The target is a PRELI/MSF1 domain-containing protein from Herpotrichiellaceae.

Target sequence: MKIFASSYTFDYSWEEVSTNNWRKYCPWNDKASHVLAVDTISRHVDADTGILRTERLITCKQNAPQWILTILGGDTTSYVYEVSYVDPKAKKVTMCSTNMTWSNLLECRETVVYQPASHEPHAKTEFKQEAKIVAMCGGWQKIRTKIEEASIERFRENAARGREGFEMVLEMSRRAFGEEREKMKMAQ

Starting minibinder sequence: MSEKSKEILKEFNEIVEKEKDEETKKFLKELYKTLNEEEQETLVYMSKTIGPKKAIKLFKWAYGIN

Here is the predicted structure of the unmutated complex.
Amino acid sequence: MKIFASSYTFDYSWEEVSTNNWRKYCPWNDKASHVLAVDTISRHVDADTGILRTERLITCKQNAPQWILTILGGDTTSYVYEVSYVDPKAKKVTMCSTNMTWSNLLECRETVVYQPASHEPHAKTEFKQEAKIVAMCGGWQKIRTKIEEASIERFRENAARGREGFEMVLEMSRRAFGEEREKMKMAQ
Amino acid sequence: MSEKSKEILKEFNEIVEKEKDEETKKFLKELYKTLNEEEQETLVYMSKTIGPKKAIKLFKWAYGIN
């Protein structure tokens, strides 16, 4: 098993982050061009806690590691299952995902958490990401290590791209919101 | 030979019998001989999961064999 972990601080409030998180896969986001489809399977607000739970199936054009391409062949479509929780009381967004494609060879489980940053919590959001990568080739220890190392390197690259794409969504949302407020002021 | 090893060998022989490519059969047999029990079980698992040719490609890739 290999673990990837990273953190980052967005210069955006938790409210900005949580309300825009659903838009990070939008077709106009150039950093999300590998995402072919996003399907909402279920969406439910827990009456007691107010927590919004959303299940999604994400279809990606996988730019797979070379070892997958060598073994499985060509470009492949991959499927990712994602469950998200928006907890407005705790000001916490939690996103858990796992690959549905190639799960017989590789399991990648990711957890992402968004919370107000300890420094400037009204203006900044802390992003924490962890991925656990397990190759499904048990007794082949050298092969397992090589698969996991290749997969974590690719995950790191995709994670950076995903973060950049979400920052662009947040910037565009802030600009659009500012323009709408100016229009409302002028209409008074 | 343990009962587990006998079962693994039985499954391995079935895989080899189903394989039509003689070069693949030869490589499987030679590889099996070099593996311990846990690795042999993995070879059988991988051959059933992705097919023997792809299992061999994975092994060759990991060990730098062309």

All structures and binding effects described here are predictions drawn from computer models, not measurements.

## Round 1: p.Leu35Trp + p.Tyr63Leu

With p.Leu35Trp + p.Tyr63Leu, the binder is predicted to bind far better than the starting design. Leu35, in a binder loop, has no consistent partner, whereas Trp35 reaches the target's Trp140. In binder helix 4, Tyr63 only grazes target Lys142, while Leu63 lies against Trp140, Lys142 and Ile143. Added nonpolar cover around Trp140 may explain the gain, though neither change is tested alone. This design becomes the template, the running best on which further changes are made.

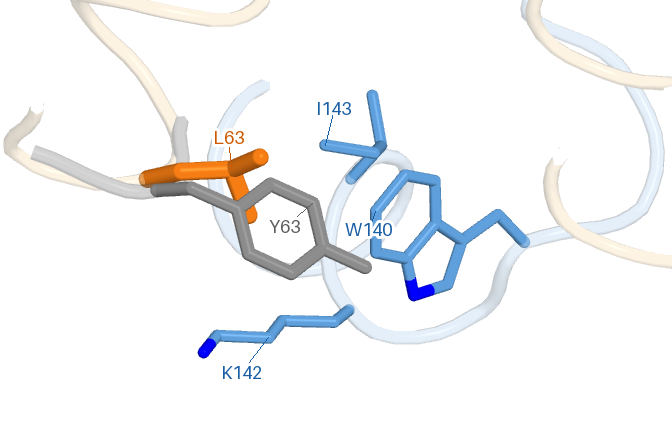
Close-up of p.Tyr63Leu, with the old side chain in gray, the new one in orange and target Trp140, Lys142 and Ile143 in blue. Throughout, dashed lines are the polar contacts of just the one model drawn; the discussion ignores those that don't recur across predictions.

## Round 2: p.Glu38Arg + p.Leu58Lys

The pair p.Glu38Arg + p.Leu58Lys is predicted to destabilize the complex severely, and no reliable binding arrangement emerges. In the template, Glu38 of binder helix 3 rests on the target loop at Gly139 and Trp140, and Leu58 of helix 4 meets target Trp67 and Ile71. Placing a charged lysine against those hydrophobic residues is probably costly, although the charge reversal at 38 may contribute.

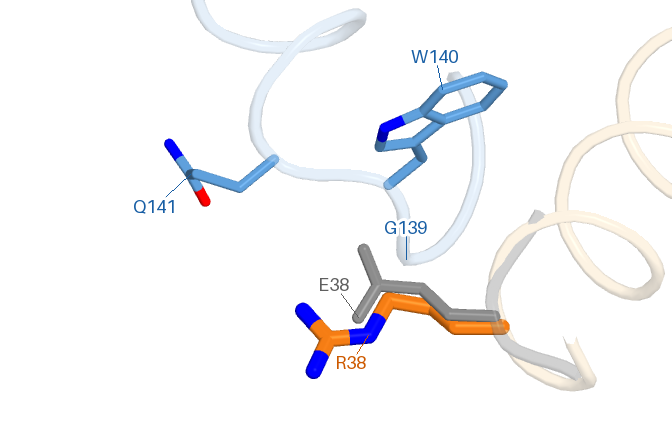
Close-up of p.Glu38Arg, laid onto the template's pose, with target Gly139, Trp140 and Gln141.

## Round 3: p.Lys54Gln + p.Leu58Arg

Predicted binding is far worse with p.Lys54Gln + p.Leu58Arg, and the binder cannot be placed with certainty. The template's Lys54, in helix 4, leans on target Leu72, a contact that the shorter glutamine might weaken. Arginine at 58 again brings charge to the target's Trp67 and Ile71, suggesting that this site needs a nonpolar partner.

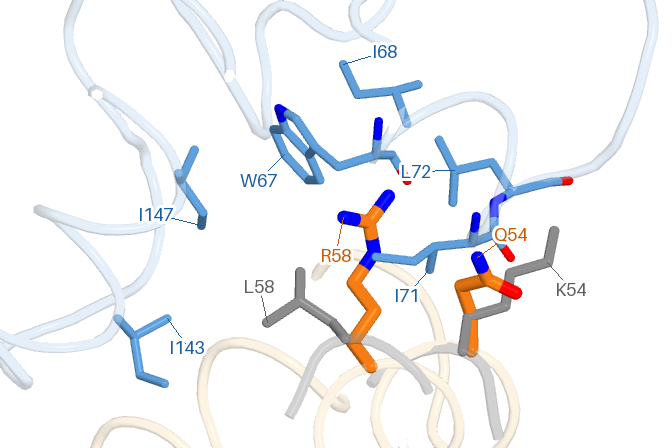
Close-up of p.Lys54Gln + p.Leu58Arg, laid onto the template's pose, with target Trp67, Ile68, Ile71, Leu72, Ile143 and Ile147.

## Round 4: p.Tyr45Ile + p.Leu63Met

The changes p.Tyr45Ile + p.Leu63Met leave predicted binding about the same. Tyr45, in binder helix 3, spans target Met136, Cys137 and Gly138, while Ile45 touches only Cys137. Met63 keeps the target's Trp140 but loses Lys142 and Ile143. Gains elsewhere may compensate, including a hydrogen bond from binder Glu41 to the backbone of target Gly139 and contact between binder Leu58 and target Ile147. The template is retained.

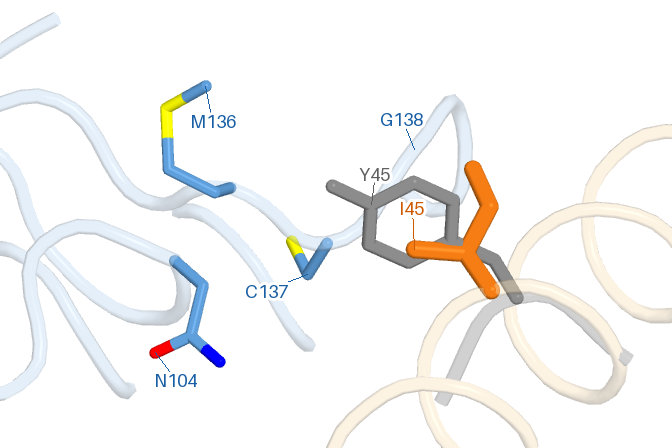
Close-up of p.Tyr45Ile with target Asn104, Met136, Cys137 and Gly138.

## Round 5: p.Glu39Asp + p.Ile50Gln

A binder carrying p.Glu39Asp + p.Ile50Gln is predicted to bind far worse, and its position on the target is uncertain. Both sites lie in helix 3, where Glu39 contacts target Trp140 and Ile50 contacts target Leu72 and Leu105. Aspartate offers less aliphatic chain to the tryptophan ring, and glutamine presents a polar amide to the leucines. Either could account for the loss.

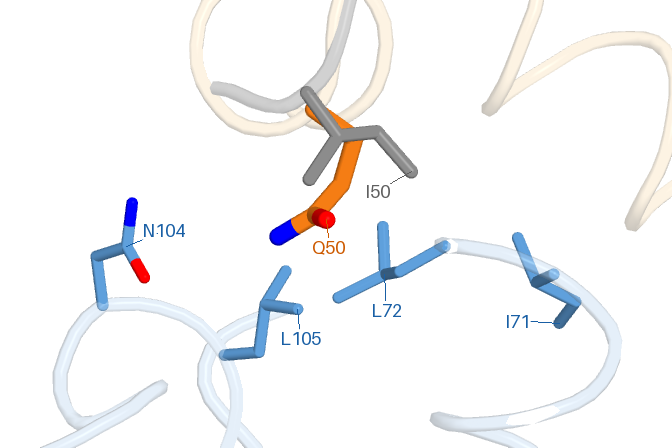
Close-up of p.Ile50Gln, laid onto the template's pose, with target Ile71, Leu72, Asn104 and Leu105.

## Round 6: p.Glu38Asn + p.Glu39Gln

Together, p.Glu38Asn + p.Glu39Gln are predicted to destabilize the complex greatly, leaving no dependable model of it. Both binder glutamates flank target Trp140, and Glu38 also touches Gly139. The amides remove their negative charges, and asparagine shortens the reach at 38. Charge may matter here, but the template shows no salt bridge from either residue, so its contacts do not explain so large an effect.

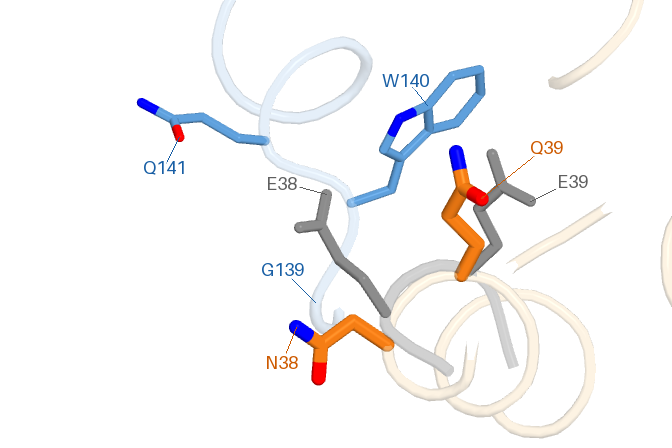
Close-up of p.Glu38Asn + p.Glu39Gln with target Gly139, Trp140 and Gln141.

## Round 7: p.Glu38Asn + p.Lys57Gln + p.Trp61Ile

The combination p.Glu38Asn + p.Lys57Gln + p.Trp61Ile is predicted to bind much worse, with no trustworthy placement. In binder helix 4, Lys57 lies along target Ile71, and Trp61 bridges two target helices, touching Trp67 and Ile71 on one and Lys146, Ile147 and Ala150 on the other. Isoleucine is hydrophobic but probably too small to span that surface. Asn38 also appears in round 6, so it may share responsibility.

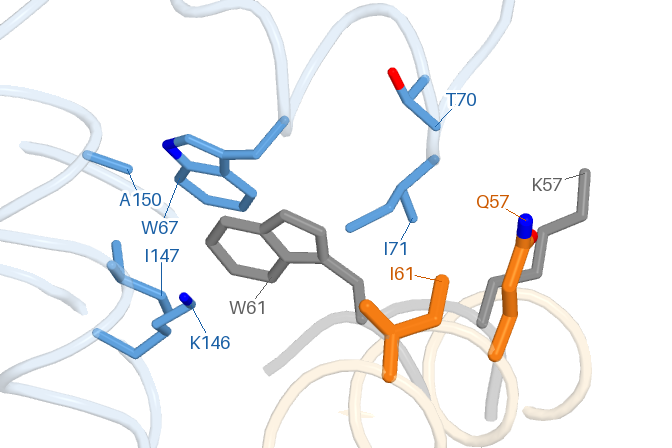
Close-up of p.Lys57Gln + p.Trp61Ile, laid onto the template's pose, with target Trp67, Thr70, Ile71, Lys146, Ile147 and Ala150.

## Round 8: p.Glu38Phe + p.Met46Ser + p.Ala62Ile

Introducing p.Glu38Phe + p.Met46Ser + p.Ala62Ile is predicted to destabilize the complex sharply, and the binding geometry is unresolved. Phenylalanine replaces the binder's acid beside target Gly139 and Trp140. Serine probably cannot reach target Cys137 as Met46 does from helix 3, and isoleucine may crowd the spot where Ala62 of helix 4 meets target Lys146. These effects cannot be separated.

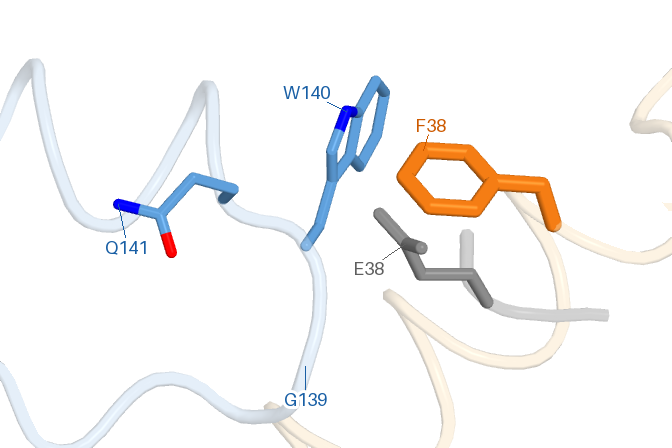
Close-up of p.Glu38Phe, laid onto the template's pose, with target Gly139, Trp140 and Gln141.

## Round 9: p.Thr42Ser

The single change p.Thr42Ser is predicted to stabilize the complex. From binder helix 3, Thr42 hydrogen-bonds to the backbone of target Gly139 and Trp140 and touches Trp140 and Ile143. Ser42 gives up Ile143 but keeps the rest and adds a hydrogen bond to the Cys137 backbone, while binder Leu58 gains target Ile147. Removing the methyl group probably lets the hydroxyl settle more closely into this glycine-rich loop. The variant becomes the template.

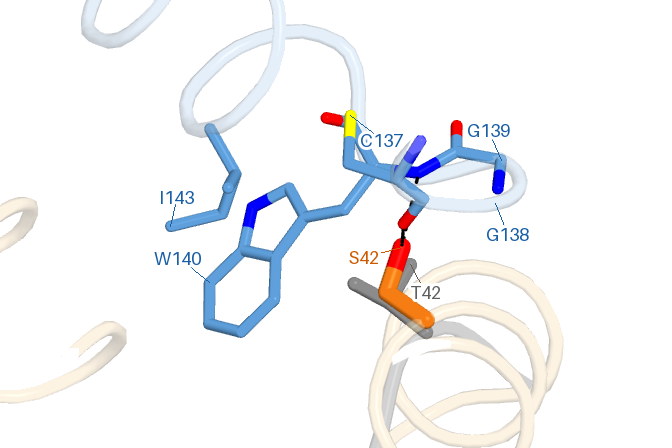
Close-up of p.Thr42Ser with target Cys137, Gly138, Gly139, Trp140 and Ile143.

## Round 10: p.Trp35Leu + p.Ile50Leu + p.Leu63Tyr

With p.Trp35Leu + p.Ile50Leu + p.Leu63Tyr, the design is predicted to bind better. Both changes from round 1 are reversed, yet binder Leu35 now touches target Trp140, and Tyr63 hydrogen-bonds to that residue while resting against it and Lys142. Leu50 meets target Asn104, where Ile50 meets Leu72 and Leu105. Elsewhere, binder Met46 gains target Trp140 and Ile143, and Leu58 gains Leu105, while Tyr45 and Thr49 lose their contacts with target Asn104.

The binder seems to have reseated slightly, so the preferences at 35 and 63 may depend on the rest of the interface. All three changes pass into the template, with none credited individually.

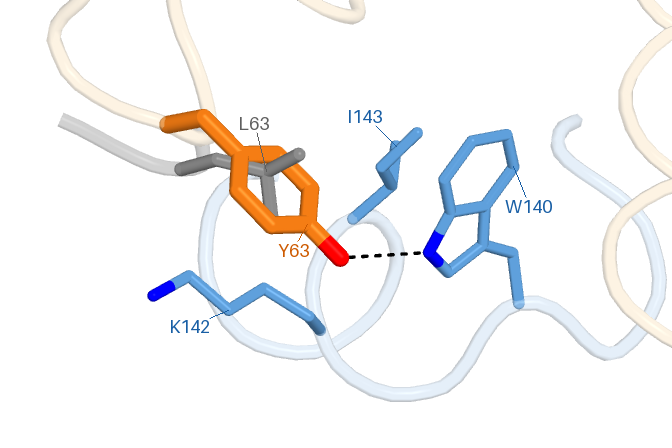
Close-up of p.Leu63Tyr with target Trp140, Lys142 and Ile143.

## Round 11: p.Met46Phe + p.Ala62Tyr

The design with p.Met46Phe + p.Ala62Tyr is predicted to bind far worse. Binder Phe46 keeps target Cys137 and Ile143 but trades Trp140 for Gly139. Tyr62 adds target Trp140 and Lys142 to the alanine's Ile143 and Lys146, and its backbone hydrogen-bonds to Lys146. However, binder Ser42 loses its bond to the Cys137 backbone, and Leu35 and Glu38 lose contact with the same target loop. The bulky rings may disturb the fit of that loop, outweighing their new contacts.

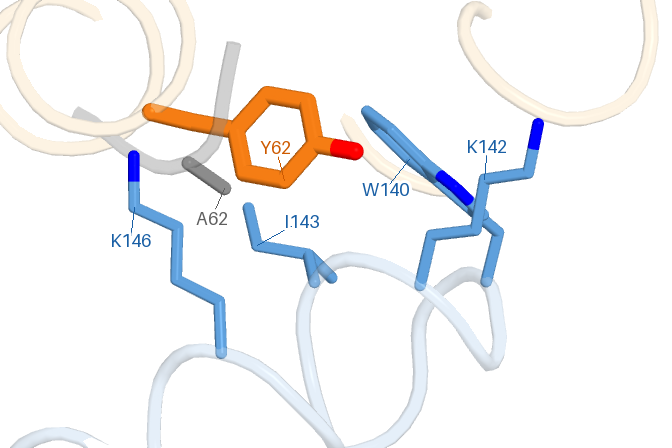
Close-up of p.Ala62Tyr with target Trp140, Lys142, Ile143 and Lys146.

## Round 12: p.Ser42Thr + p.Lys57His

A large predicted destabilization follows p.Ser42Thr + p.Lys57His, and no convincing complex is obtained. Threonine restores the methyl group where binder Ser42 bonds to the backbone of target Cys137, Gly139 and Trp140, and the result agrees in direction with round 9. Threonine is tolerated in earlier templates, however, so exchanging the flexible chain of Lys57 for a ring beside target Ile71 may add to the penalty.

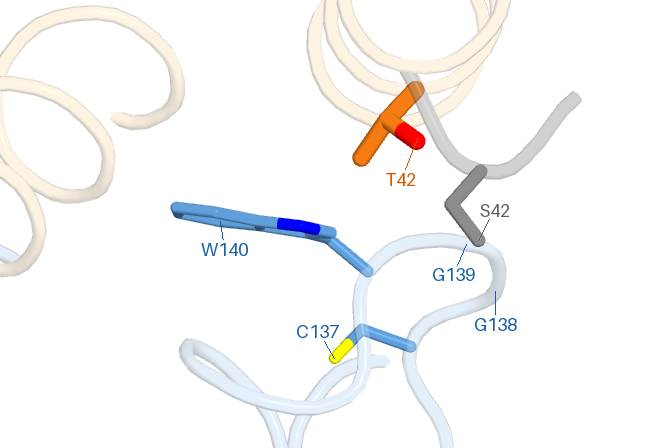
Close-up of p.Ser42Thr with target Cys137, Gly138, Gly139 and Trp140.

## Round 13: p.Leu43Tyr + p.Trp61Leu

After p.Leu43Tyr + p.Trp61Leu, the binder is predicted to bind much worse and has no well-defined position. Leu43, in helix 3, only brushes target Trp140, though a tyrosine there could disturb the binder's own packing. The likelier cause is Leu61, which, like isoleucine, offers too little surface to replace tryptophan between the target's Trp67 and Ile147.

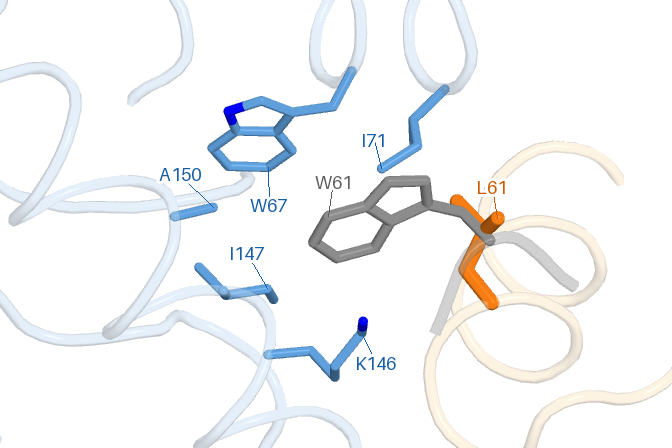
Close-up of p.Trp61Leu, laid onto the template's pose, with target Trp67, Ile71, Lys146, Ile147 and Ala150.

## Round 14: p.Leu58Val

On its own, p.Leu58Val is predicted to destabilize the complex substantially. Binder Leu58 sits among target Ile71, Leu105, Ile143 and Ile147, whereas Val58 reaches only Leu72. Binder Leu35, Ser42 and Met46 also stop packing against target Trp140, although Thr49 and Leu50 gain contacts at Asn104 and Leu105, respectively. Hydrophobicity alone is apparently insufficient: leucine's length and shape seem needed to fill the pocket and seat the binder.

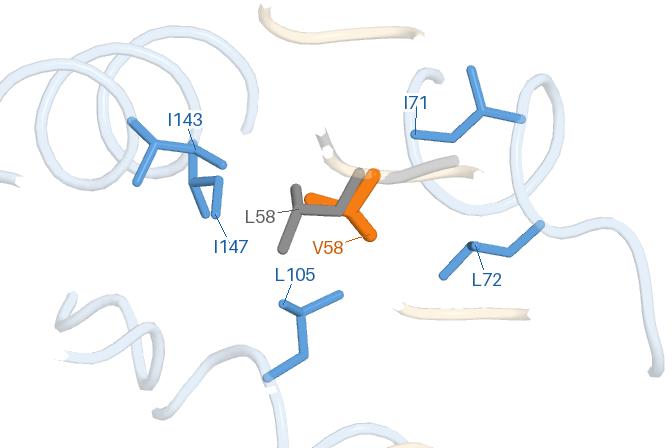
Close-up of p.Leu58Val with target Ile71, Leu72, Leu105, Ile143 and Ile147.

## Round 15: p.Trp61Phe + p.Ala62Gly

Binding is predicted to be far worse with p.Trp61Phe + p.Ala62Gly, and the modelled placement is unreliable. Phenylalanine keeps binder position 61 aromatic but probably covers less of the two target helices. Glycine removes the methyl group that meets target Ile143 and Lys146 and may loosen binder helix 4, so the smaller ring is not necessarily the only cause.

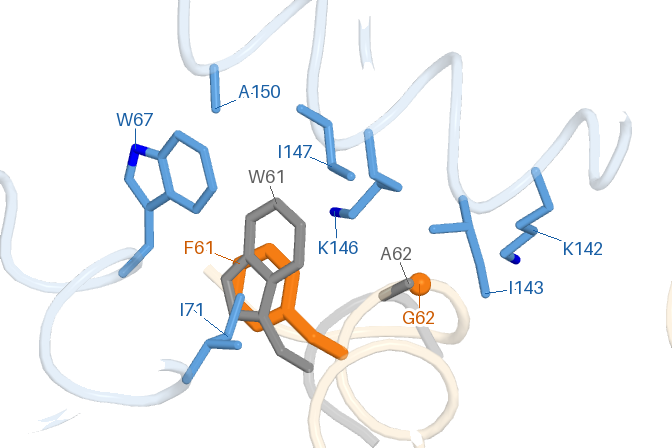
Close-up of p.Trp61Phe + p.Ala62Gly, laid onto the template's pose, with target Trp67, Ile71, Lys142, Ile143, Lys146, Ile147 and Ala150.

## Round 16: p.Glu38Gln + p.Leu58Ala

The changes p.Glu38Gln + p.Leu58Ala are predicted to destabilize the complex markedly, with no clear binding mode remaining. Glutamine preserves the length of binder Glu38 beside target Gly139 but removes its charge. Alanine would leave the hydrophobic pocket at 58 even emptier than valine does, which is probably enough to explain the result.

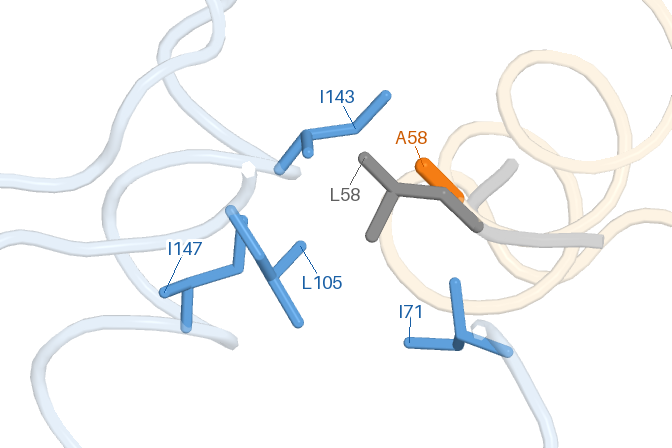
Close-up of p.Leu58Ala, laid onto the template's pose, with target Ile71, Leu105, Ile143 and Ile147.

## Round 17: p.Glu39Val + p.Lys57Ile + p.Trp61Asp

The variant p.Glu39Val + p.Lys57Ile + p.Trp61Asp is predicted to bind far worse and cannot be reliably positioned. Beta-branched residues, which suit helices less well, replace binder Glu39 at target Trp140 and Lys57 at target Ile71. Asp61 is probably the most disruptive, putting a small charged group on a broad, largely nonpolar surface, even with target Lys146 nearby.

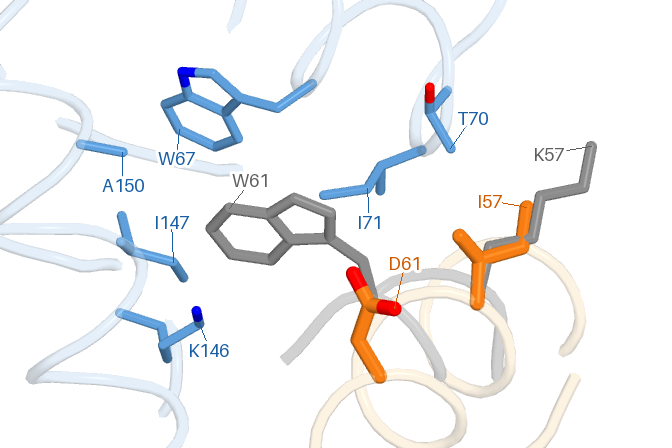
Close-up of p.Lys57Ile + p.Trp61Asp, laid onto the template's pose, with target Trp67, Thr70, Ile71, Lys146, Ile147 and Ala150.

## Round 18: p.Leu35Met + p.Glu38Tyr + p.Lys57Ser

Combining p.Leu35Met + p.Glu38Tyr + p.Lys57Ser is predicted to destabilize the complex heavily, leaving its structure in doubt. Methionine is a mild substitute for binder Leu35 at target Trp140. Tyrosine, by contrast, removes the acid beside target Gly139, and serine is probably too short to reach target Ile71 as Lys57 does. The contacts do not single out a cause, and the template is unchanged.

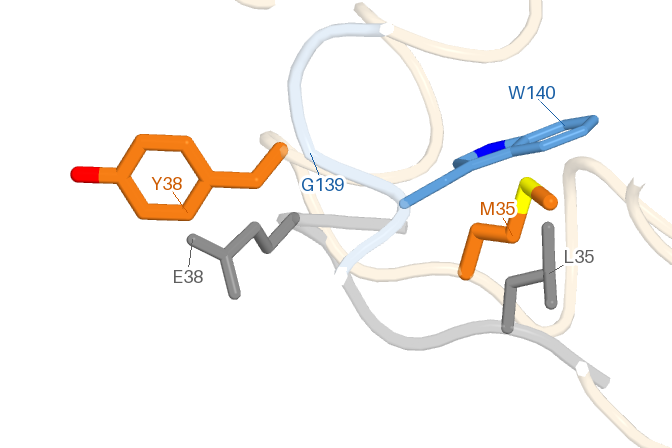
Close-up of p.Leu35Met + p.Glu38Tyr with target Gly139 and Trp140.

## The final design and what the target favors

The best design overall comes from round 10 and differs from the start only by p.Thr42Ser + p.Ile50Leu. It is predicted to bind far better than the starting design, and its interface is modelled with confidence.

Final sequence: MSEKSKEILKEFNEIVEKEKDEETKKFLKELYKTLNEEEQESLVYMSKTLGPKKAIKLFKWAYGIN

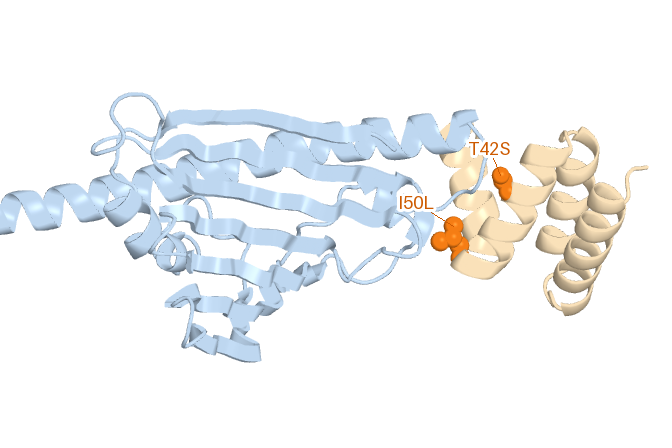
The whole final complex, with the target in pale blue, the binder in pale orange and the side chains that differ from the start as orange spheres.

The predictions favor hydrophobic anchors of the right size on binder helix 4. Leucine at 58 fills the pocket formed by target Ile71, Leu105, Ile143 and Ile147, and tryptophan at 61 spans the surface from Trp67 to Ala150. Every design with a smaller or charged residue at either site fares much worse, although only valine at 58 is tested alone.

At the target loop from Cys137 to Trp140, the predictions favor a small hydroxyl at binder position 42, with serine preferred to threonine for bonding to the backbone. Flexible Met46 and compact Ala62 appear to suit the neighboring space, where paired aromatic replacements fare poorly. Leucine or tryptophan at 35 and leucine, methionine or tyrosine at 63 can each cover target Trp140, depending on context, and position 50 appears to suit a branched nonpolar residue.

The binder's Glu38, Glu39, Lys54 and Lys57 are best retained, though they are only ever replaced alongside other residues. Overall, the models argue against shrinking the anchors, placing charge on the hydrophobic patch or adding bulk that displaces the Trp140 loop.